A proline set among arginines and a lysine marks this site on the Tol-pal system-associated acyl-CoA thioesterase from Pseudomonadota. Its loop lies near a short glycine- and alanine-rich turn and an exposed strand edge. The structures and outcomes that follow were computed from a structural model, so they are plausible predictions that no experiment has checked.

Target sequence: MTEYRLPLRVYIEDTDAGGIVYYVNYLKYFERARTELIRALGIDKTAVMDDGSVFVVTSASIDYEAPARLDDQLEAIATVVRSGAAMIEFDQAVMRADEVLARGTVKVALTNGATGRPKRMPKTLRERLTGQR

Starting design, a 94-residue minibinder: MTLIEALEALAKEFGAEFSEADPAFGAKVETPEGIAYLVGVISKDNYLIFVFRDKNGNFTIEYVVSDEFTEEDAKELKKVLKKLKKLLKKYKNQ

The starting binder met the target with its strands and loops. Its Phe50 and Val64 rested against that proline, target Pro118, while its acidic side chains paired with target Arg82, Lys107, Arg117, Arg120 and Arg126. Substitutions always refer to the binder, and each variant was compared with its parent, the best design up to that point.

## Variant 1: E20K

E20K was expected to enhance affinity and was carried forward. In the first strand, both the glutamate and the lysine only grazed target Thr58 and Ser59, so direct contacts did not explain the benefit of reversing the charge.

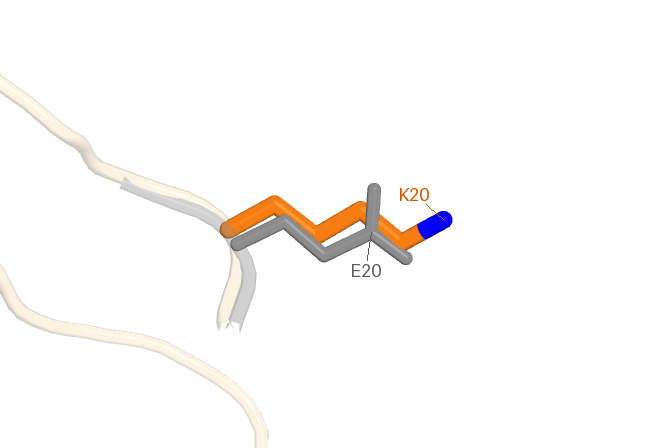
E20K, with the old side chain gray and the new one orange; target residues, blue in the close-ups, are too distant to appear here. These views use one predicted model apiece and draw its polar contacts as dashes; some don't hold up in repeat predictions, and the text doesn't count them.

## Variant 2: E17Q+S43L

Computed binding fell sharply with E17Q+S43L. In the parent's first strand, Glu17 formed salt bridges with target Arg82 and Lys107, despite lying near target Glu89, while Ser43 in the third strand just reached target Met87. The variant could not be placed reliably on the target. Lost charge pairing was a plausible cause, but the bulkier leucine may also have contributed.

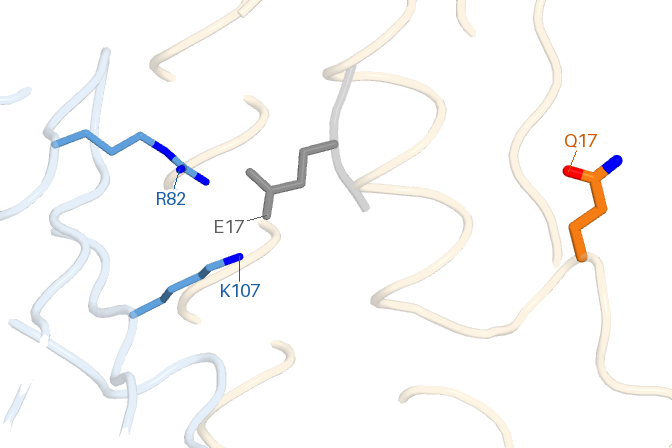
E17Q, overlaid on the parent's pose, with target Arg82 and Lys107.

## Variant 3: D22S+F25I

D22S+F25I was a far poorer predicted binder. Within one binder loop, Asp22 had made a backbone-to-backbone hydrogen bond with target Thr58, and Phe25 had covered target Val57 and Ala60. No dependable binding arrangement emerged for the variant. Together, the substitutions may have unsettled the loop's fit along the target's strand edge.

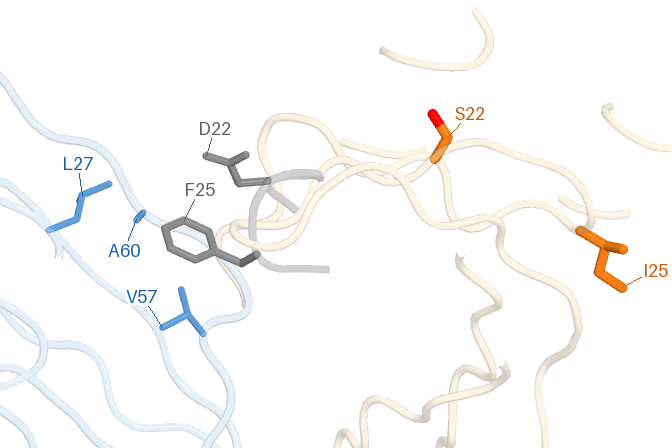
D22S+F25I, overlaid on the parent's pose, with target Leu27, Val57 and Ala60.

## Variant 4: L48D+F52Q

With L48D+F52Q, both in the fourth strand, computed binding went up greatly, and this variant became the parent. Binder Leu48 had leaned on target Ala86 and Met87. Aspartate kept the Met87 contact and added hydrogen bonds to the target backbone at Ala85, Ala86 and Met87. A turn can present several backbone NH groups, which a carboxylate can engage and a leucine cannot.

Nearby, binder Lys44 gained a backbone hydrogen bond to target Arg82, and binder Asn46 bonded to target Arg126. Binder position 52 merely traded a glancing contact with target Gly116 for one with Pro118. The contacts pointed toward the aspartate, although neither substitution was tried alone.

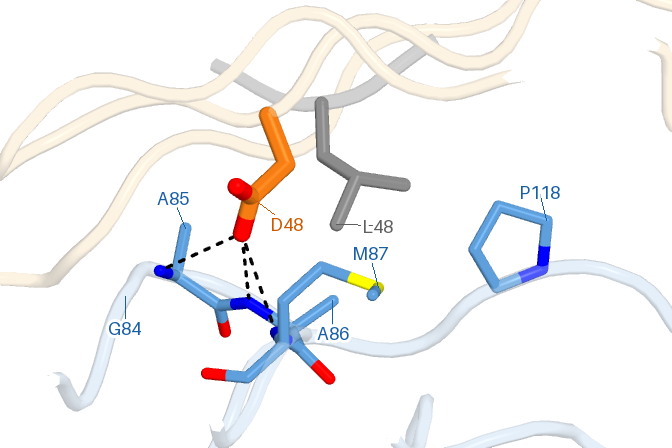
L48D with target Gly84, Ala85, Ala86, Met87 and Pro118.

## Variant 5: N46W+V64E

N46W+V64E was expected to be a much weaker binder. Tryptophan at loop position 46 gave up the hydrogen bond to target Arg126. In the fifth strand, binder Val64 had nestled among target Ala85, Ala86, Pro118, Lys119 and Arg120, and glutamate kept all but Ala85. Despite the basic neighbors, a charge beside alanine and proline may have been costly, though the two effects could not be separated.

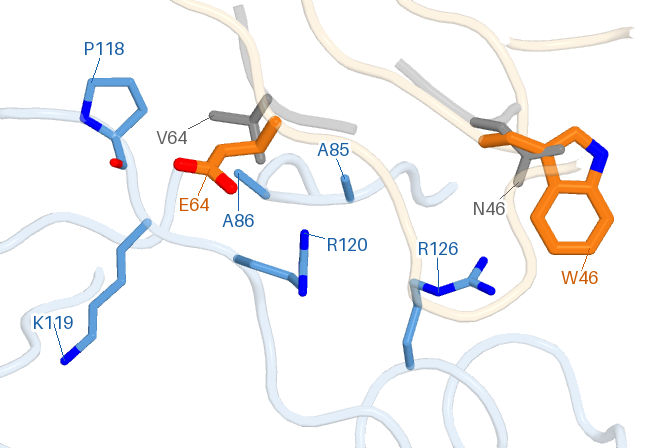
N46W+V64E with target Ala85, Ala86, Pro118, Lys119, Arg120 and Arg126.

## Variant 6: V64L

V64L alone was expected to reduce affinity greatly. Leucine held on to target Pro118, Lys119 and Arg120 but lost Ala85 and Ala86. The hydrogen bonds from binder Lys44 and Asn46 also disappeared. Valine is short and branches next to the backbone, and that shape probably fitted between the two target loops in a way the longer leucine could not.

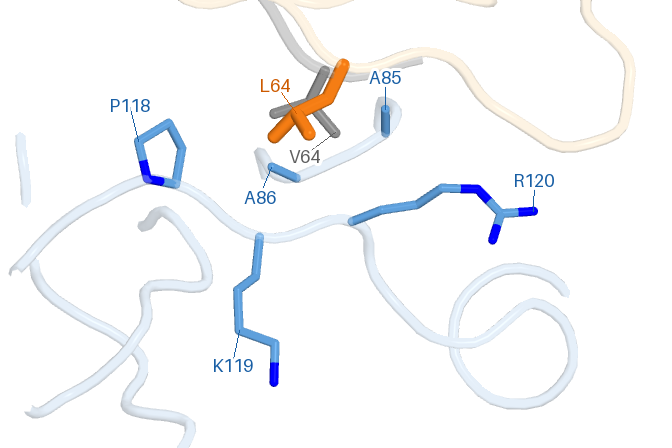
V64L with target Ala85, Ala86, Pro118, Lys119 and Arg120.

## Variant 7: A21L

A21L gave a poorer predicted binder. The loop alanine had scarcely reached target Thr58, whereas leucine settled against it, but the bond between binder Lys44 and target Arg82 was lost. Extra bulk in one place may have shifted the fit elsewhere.

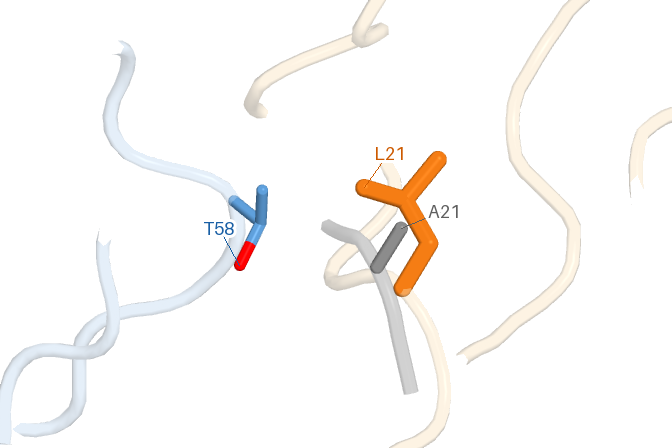
A21L with target Thr58.

## Variant 8: F25M+F50Y

Computed binding went down with F25M+F50Y. Methionine at loop position 25 kept target Val57 and picked up Thr58, but let go of Ser59 and Ala60. In the fourth strand, binder Phe50 had contacted target Ala86, Met87, Ala109 and Pro118, and tyrosine retained only the last two. Its hydroxyl may have suited this nonpolar patch poorly, although either substitution could have caused the decline.

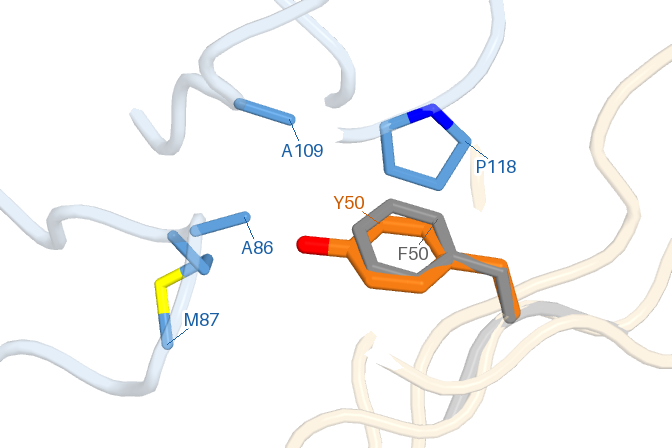
F50Y with target Ala86, Met87, Ala109 and Pro118.

## Variant 9: S19Q+D45Q

S19Q+D45Q was expected to reduce affinity. Binder position 19, in the first strand, still lay against target Lys107, and the backbone at loop position 45 still bonded to target Arg126. These unchanged contacts offered no explanation, though the binder again lost its Lys44 bond to target Arg82.

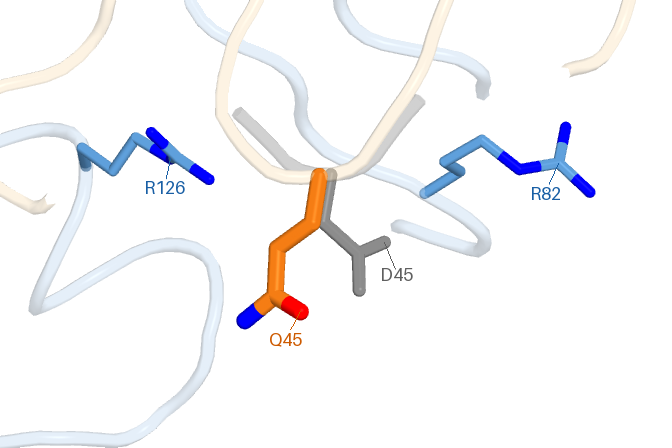
D45Q with target Arg82 and Arg126.

## Variant 10: D45Q+V64L

Combining these two substitutions as D45Q+V64L produced a far poorer predicted binder. Binder Gln45 preserved the backbone bond to target Arg126, but of valine's five target partners, leucine reached only Pro118 and Lys119. Since V64L had caused a large drop alone, it probably accounted for much of this one.

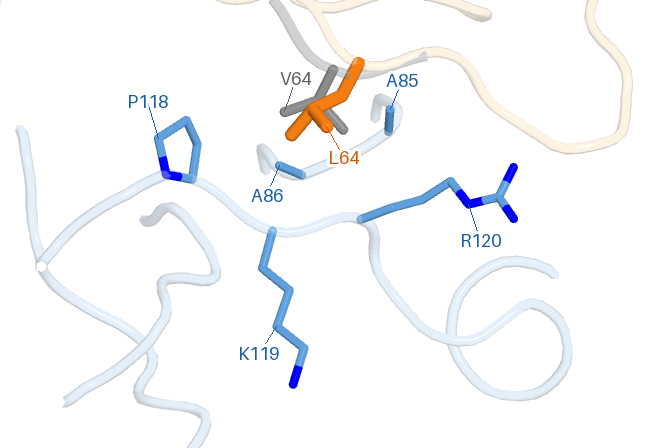
V64L with target Ala85, Ala86, Pro118, Lys119 and Arg120.

## Variant 11: F50I

F50I sent computed binding steeply down. Isoleucine stayed against target Pro118 but lost Ala86, Met87 and Ala109. Hydrophobic character alone seemed insufficient, as the phenyl ring had the reach to span the whole patch.

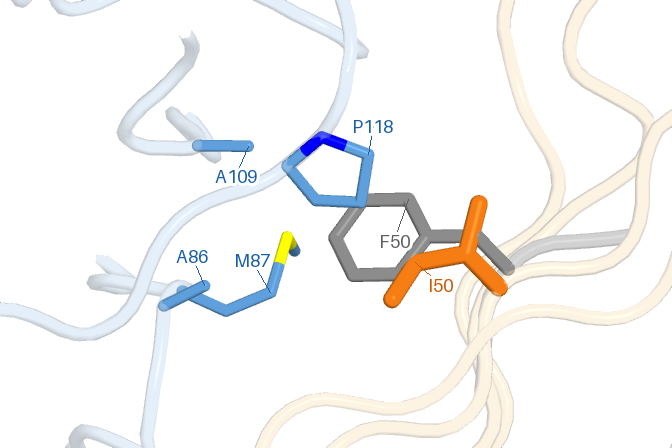
F50I with target Ala86, Met87, Ala109 and Pro118.

## Variant 12: F50V

The F50V variant was expected to be a much weaker binder too. The still smaller valine likewise kept only target Pro118, and binder Val64 lost touch with target Lys119. This supported the inference that short, branched side chains left the patch underfilled.

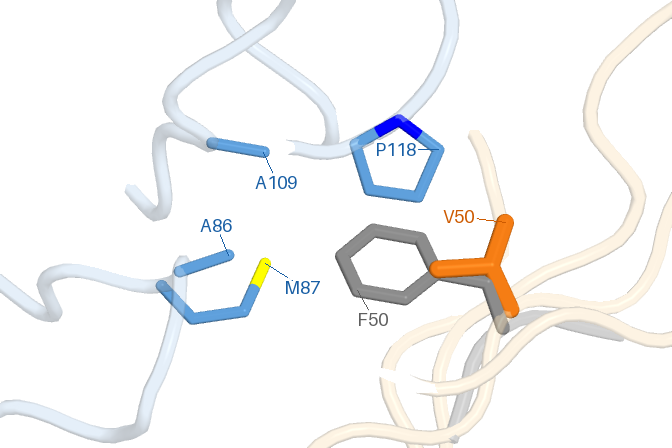
F50V with target Ala86, Met87, Ala109 and Pro118.

## Variant 13: D22E+D48I

D22E+D48I was expected to reduce affinity severely. Binder Ile48 touched target Ala86, but its hydrocarbon side chain could not replace the aspartate's hydrogen bonds to the turn. Binder Glu22 made no lasting contact, whereas Asp22 had bonded to target Thr58 and rested on Ser59. Two attachment points were thus disturbed at once, and either could have mattered.

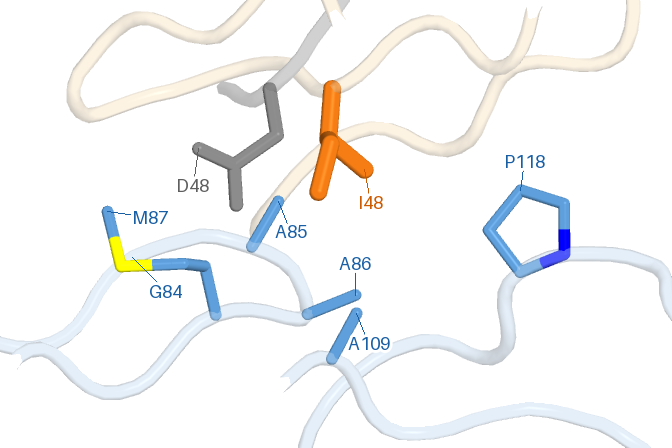
D48I with target Gly84, Ala85, Ala86, Met87, Ala109 and Pro118.

## Variant 14: Q52Y+D73E

Q52Y+D73E was a better predicted binder and became the new parent. In the fourth strand, tyrosine brushed target Gly116 as well as Pro118, which glutamine had already skimmed. Binder position 73, in the second helix, had no steady contact before or after. Binder Phe25 gained a contact with target Thr58, but such small changes neither explained the gain nor showed which substitution produced it.

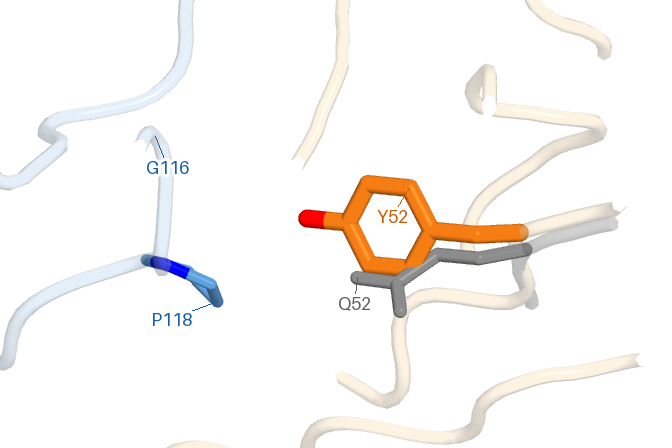
Q52Y with target Gly116 and Pro118.

## Variant 15: V29L+D48M

With V29L+D48M, computed binding went down. Methionine lay along the target from Gly84 to Met87 but made none of the aspartate's hydrogen bonds. In the second strand, binder Leu29 kept target Arg117 and lost Gly116. Broader packing at the turn seemed a poor exchange for hydrogen bonding, though the leucine may have shared the cost.

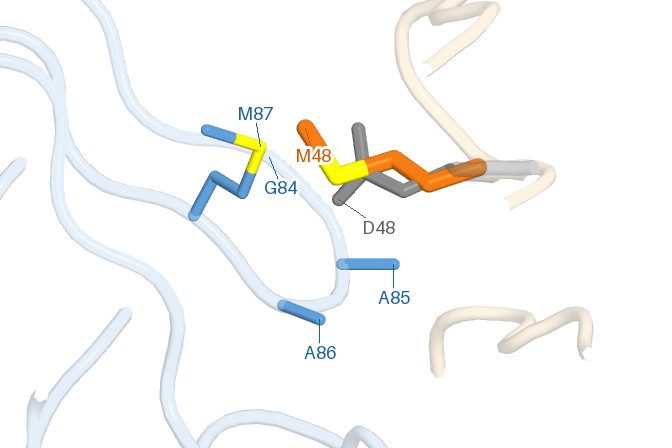
D48M with target Gly84, Ala85, Ala86 and Met87.

## Variant 16: V29I+T31R

V29I+T31R left predicted affinity about the same, and the parent was retained. Isoleucine, branched like valine, preserved the contacts with target Gly116 and Arg117. Neither threonine nor arginine at binder loop position 31 engaged the target consistently.

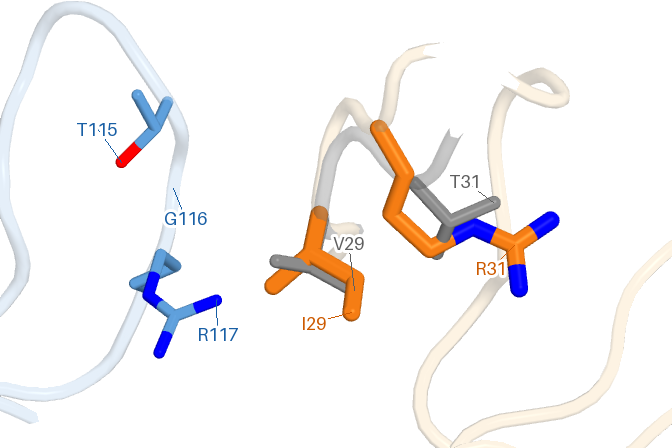
V29I+T31R with target Thr115, Gly116 and Arg117.

## Variant 17: D22E+Y47T

Computed binding hardly moved with D22E+Y47T, which was not carried forward. This time binder Glu22 kept the backbone bond to target Thr58 and the contact with Ser59, losing only a hydrogen bond to the Ala60 backbone. Binder position 47, in the fourth strand, remained at the fringe of target Ala85. Although the parent differed, this tolerance suggested that D48I had been the main liability in variant 13.

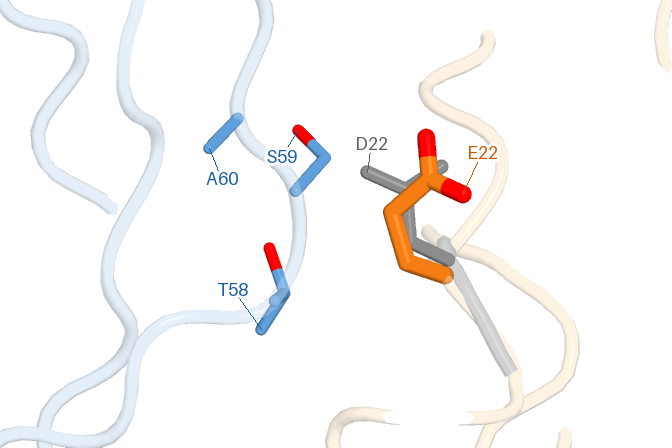
D22E with target Thr58, Ser59 and Ala60.

## Variant 18: F25V+D45Y

F25V+D45Y was expected to bind about as well as the parent, which stayed in place. Valine kept target Val57 and Thr58 but fell short of Ser59 and Ala60. Tyrosine maintained the backbone bond to target Arg126 and added packing against that residue. Either a gain offset a loss, or neither loop substitution mattered much.

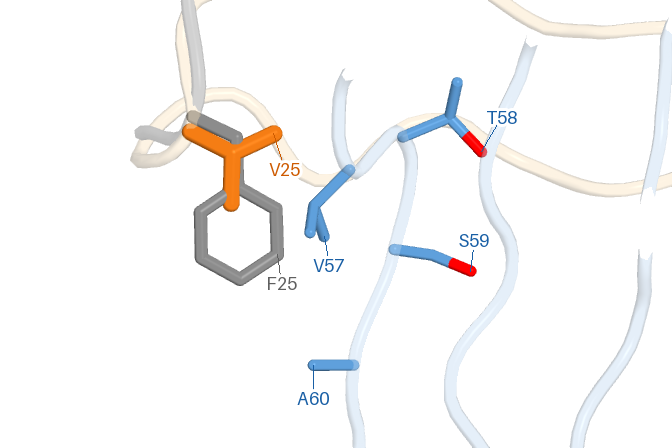
F25V with target Val57, Thr58, Ser59 and Ala60.

## Variant 19: K28M+D48E

K28M+D48E was a comparable predicted binder and was not adopted. Glutamate reproduced the hydrogen bonds to the backbone of target Ala85, Ala86 and Met87, and added a salt bridge with target Arg82. Binder position 28, in the second strand, only skimmed target Thr115 and Gly116 in either form. A carboxylate facing the turn appeared to matter more than the exact length of its side chain.

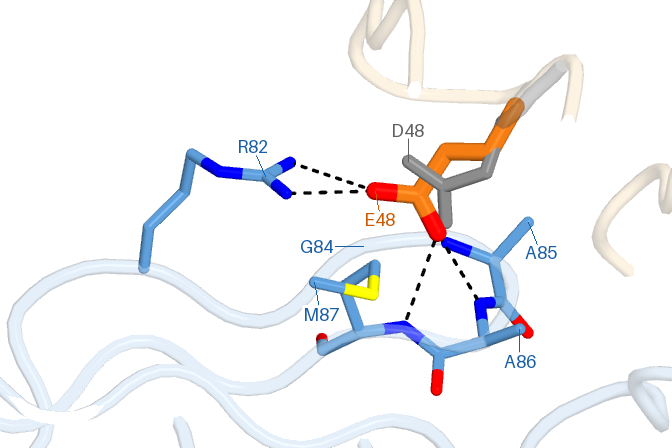
D48E with target Arg82, Gly84, Ala85, Ala86 and Met87.

## What this target wants from a binder

The best design overall was variant 14, which carried E20K+L48D+F52Y+D73E relative to the start. It was expected to be a much stronger binder than the starting design, and its interface was modelled with confidence.

Final sequence: MTLIEALEALAKEFGAEFSKADPAFGAKVETPEGIAYLVGVISKDNYDIFVYRDKNGNFTIEYVVSDEFTEEEAKELKKVLKKLKKLLKKYKNQ

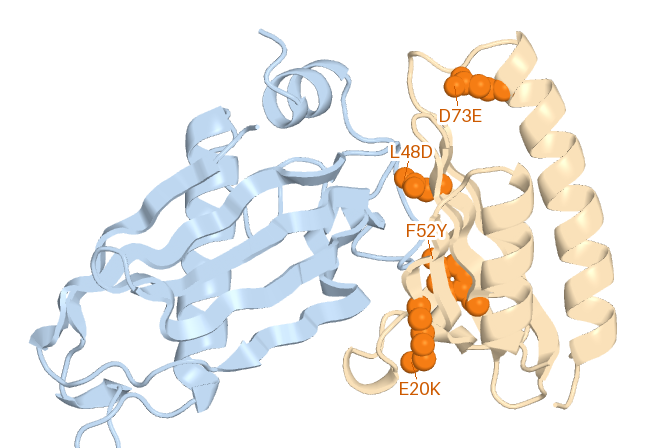
The final complex, with the target pale blue, the binder pale orange and the side chains that differ from the start as orange spheres.

The predictions favored an interface built around three binder positions. At 48 they favored aspartate or glutamate, bonding to the target backbone from Ala85 to Met87. At 50 they favored phenylalanine, spanning target Ala86, Met87, Ala109 and Pro118. At 64 they favored a compact valine between the alanine turn and the proline loop.

Around this center, the favored design paired the backbones of binder Asp22 and Glu30 with target Thr58 and Thr115, and placed the nonpolar Phe25 and Val29 against the target's strand edge and proline loop. Binder Asn46 hydrogen-bonded to target Arg126. Binder Glu62, Asp67 and Glu68 met target Arg117, Arg120 and Arg126, though these salt bridges were never probed by substitution.

The clearest choices to avoid were small branched residues at binder position 50 and leucine at 64. With less certainty, because they came in pairs with other substitutions, the predictions also disfavored nonpolar residues at 48, tyrosine at 50, glutamate at 64 and removal of the charge at 17.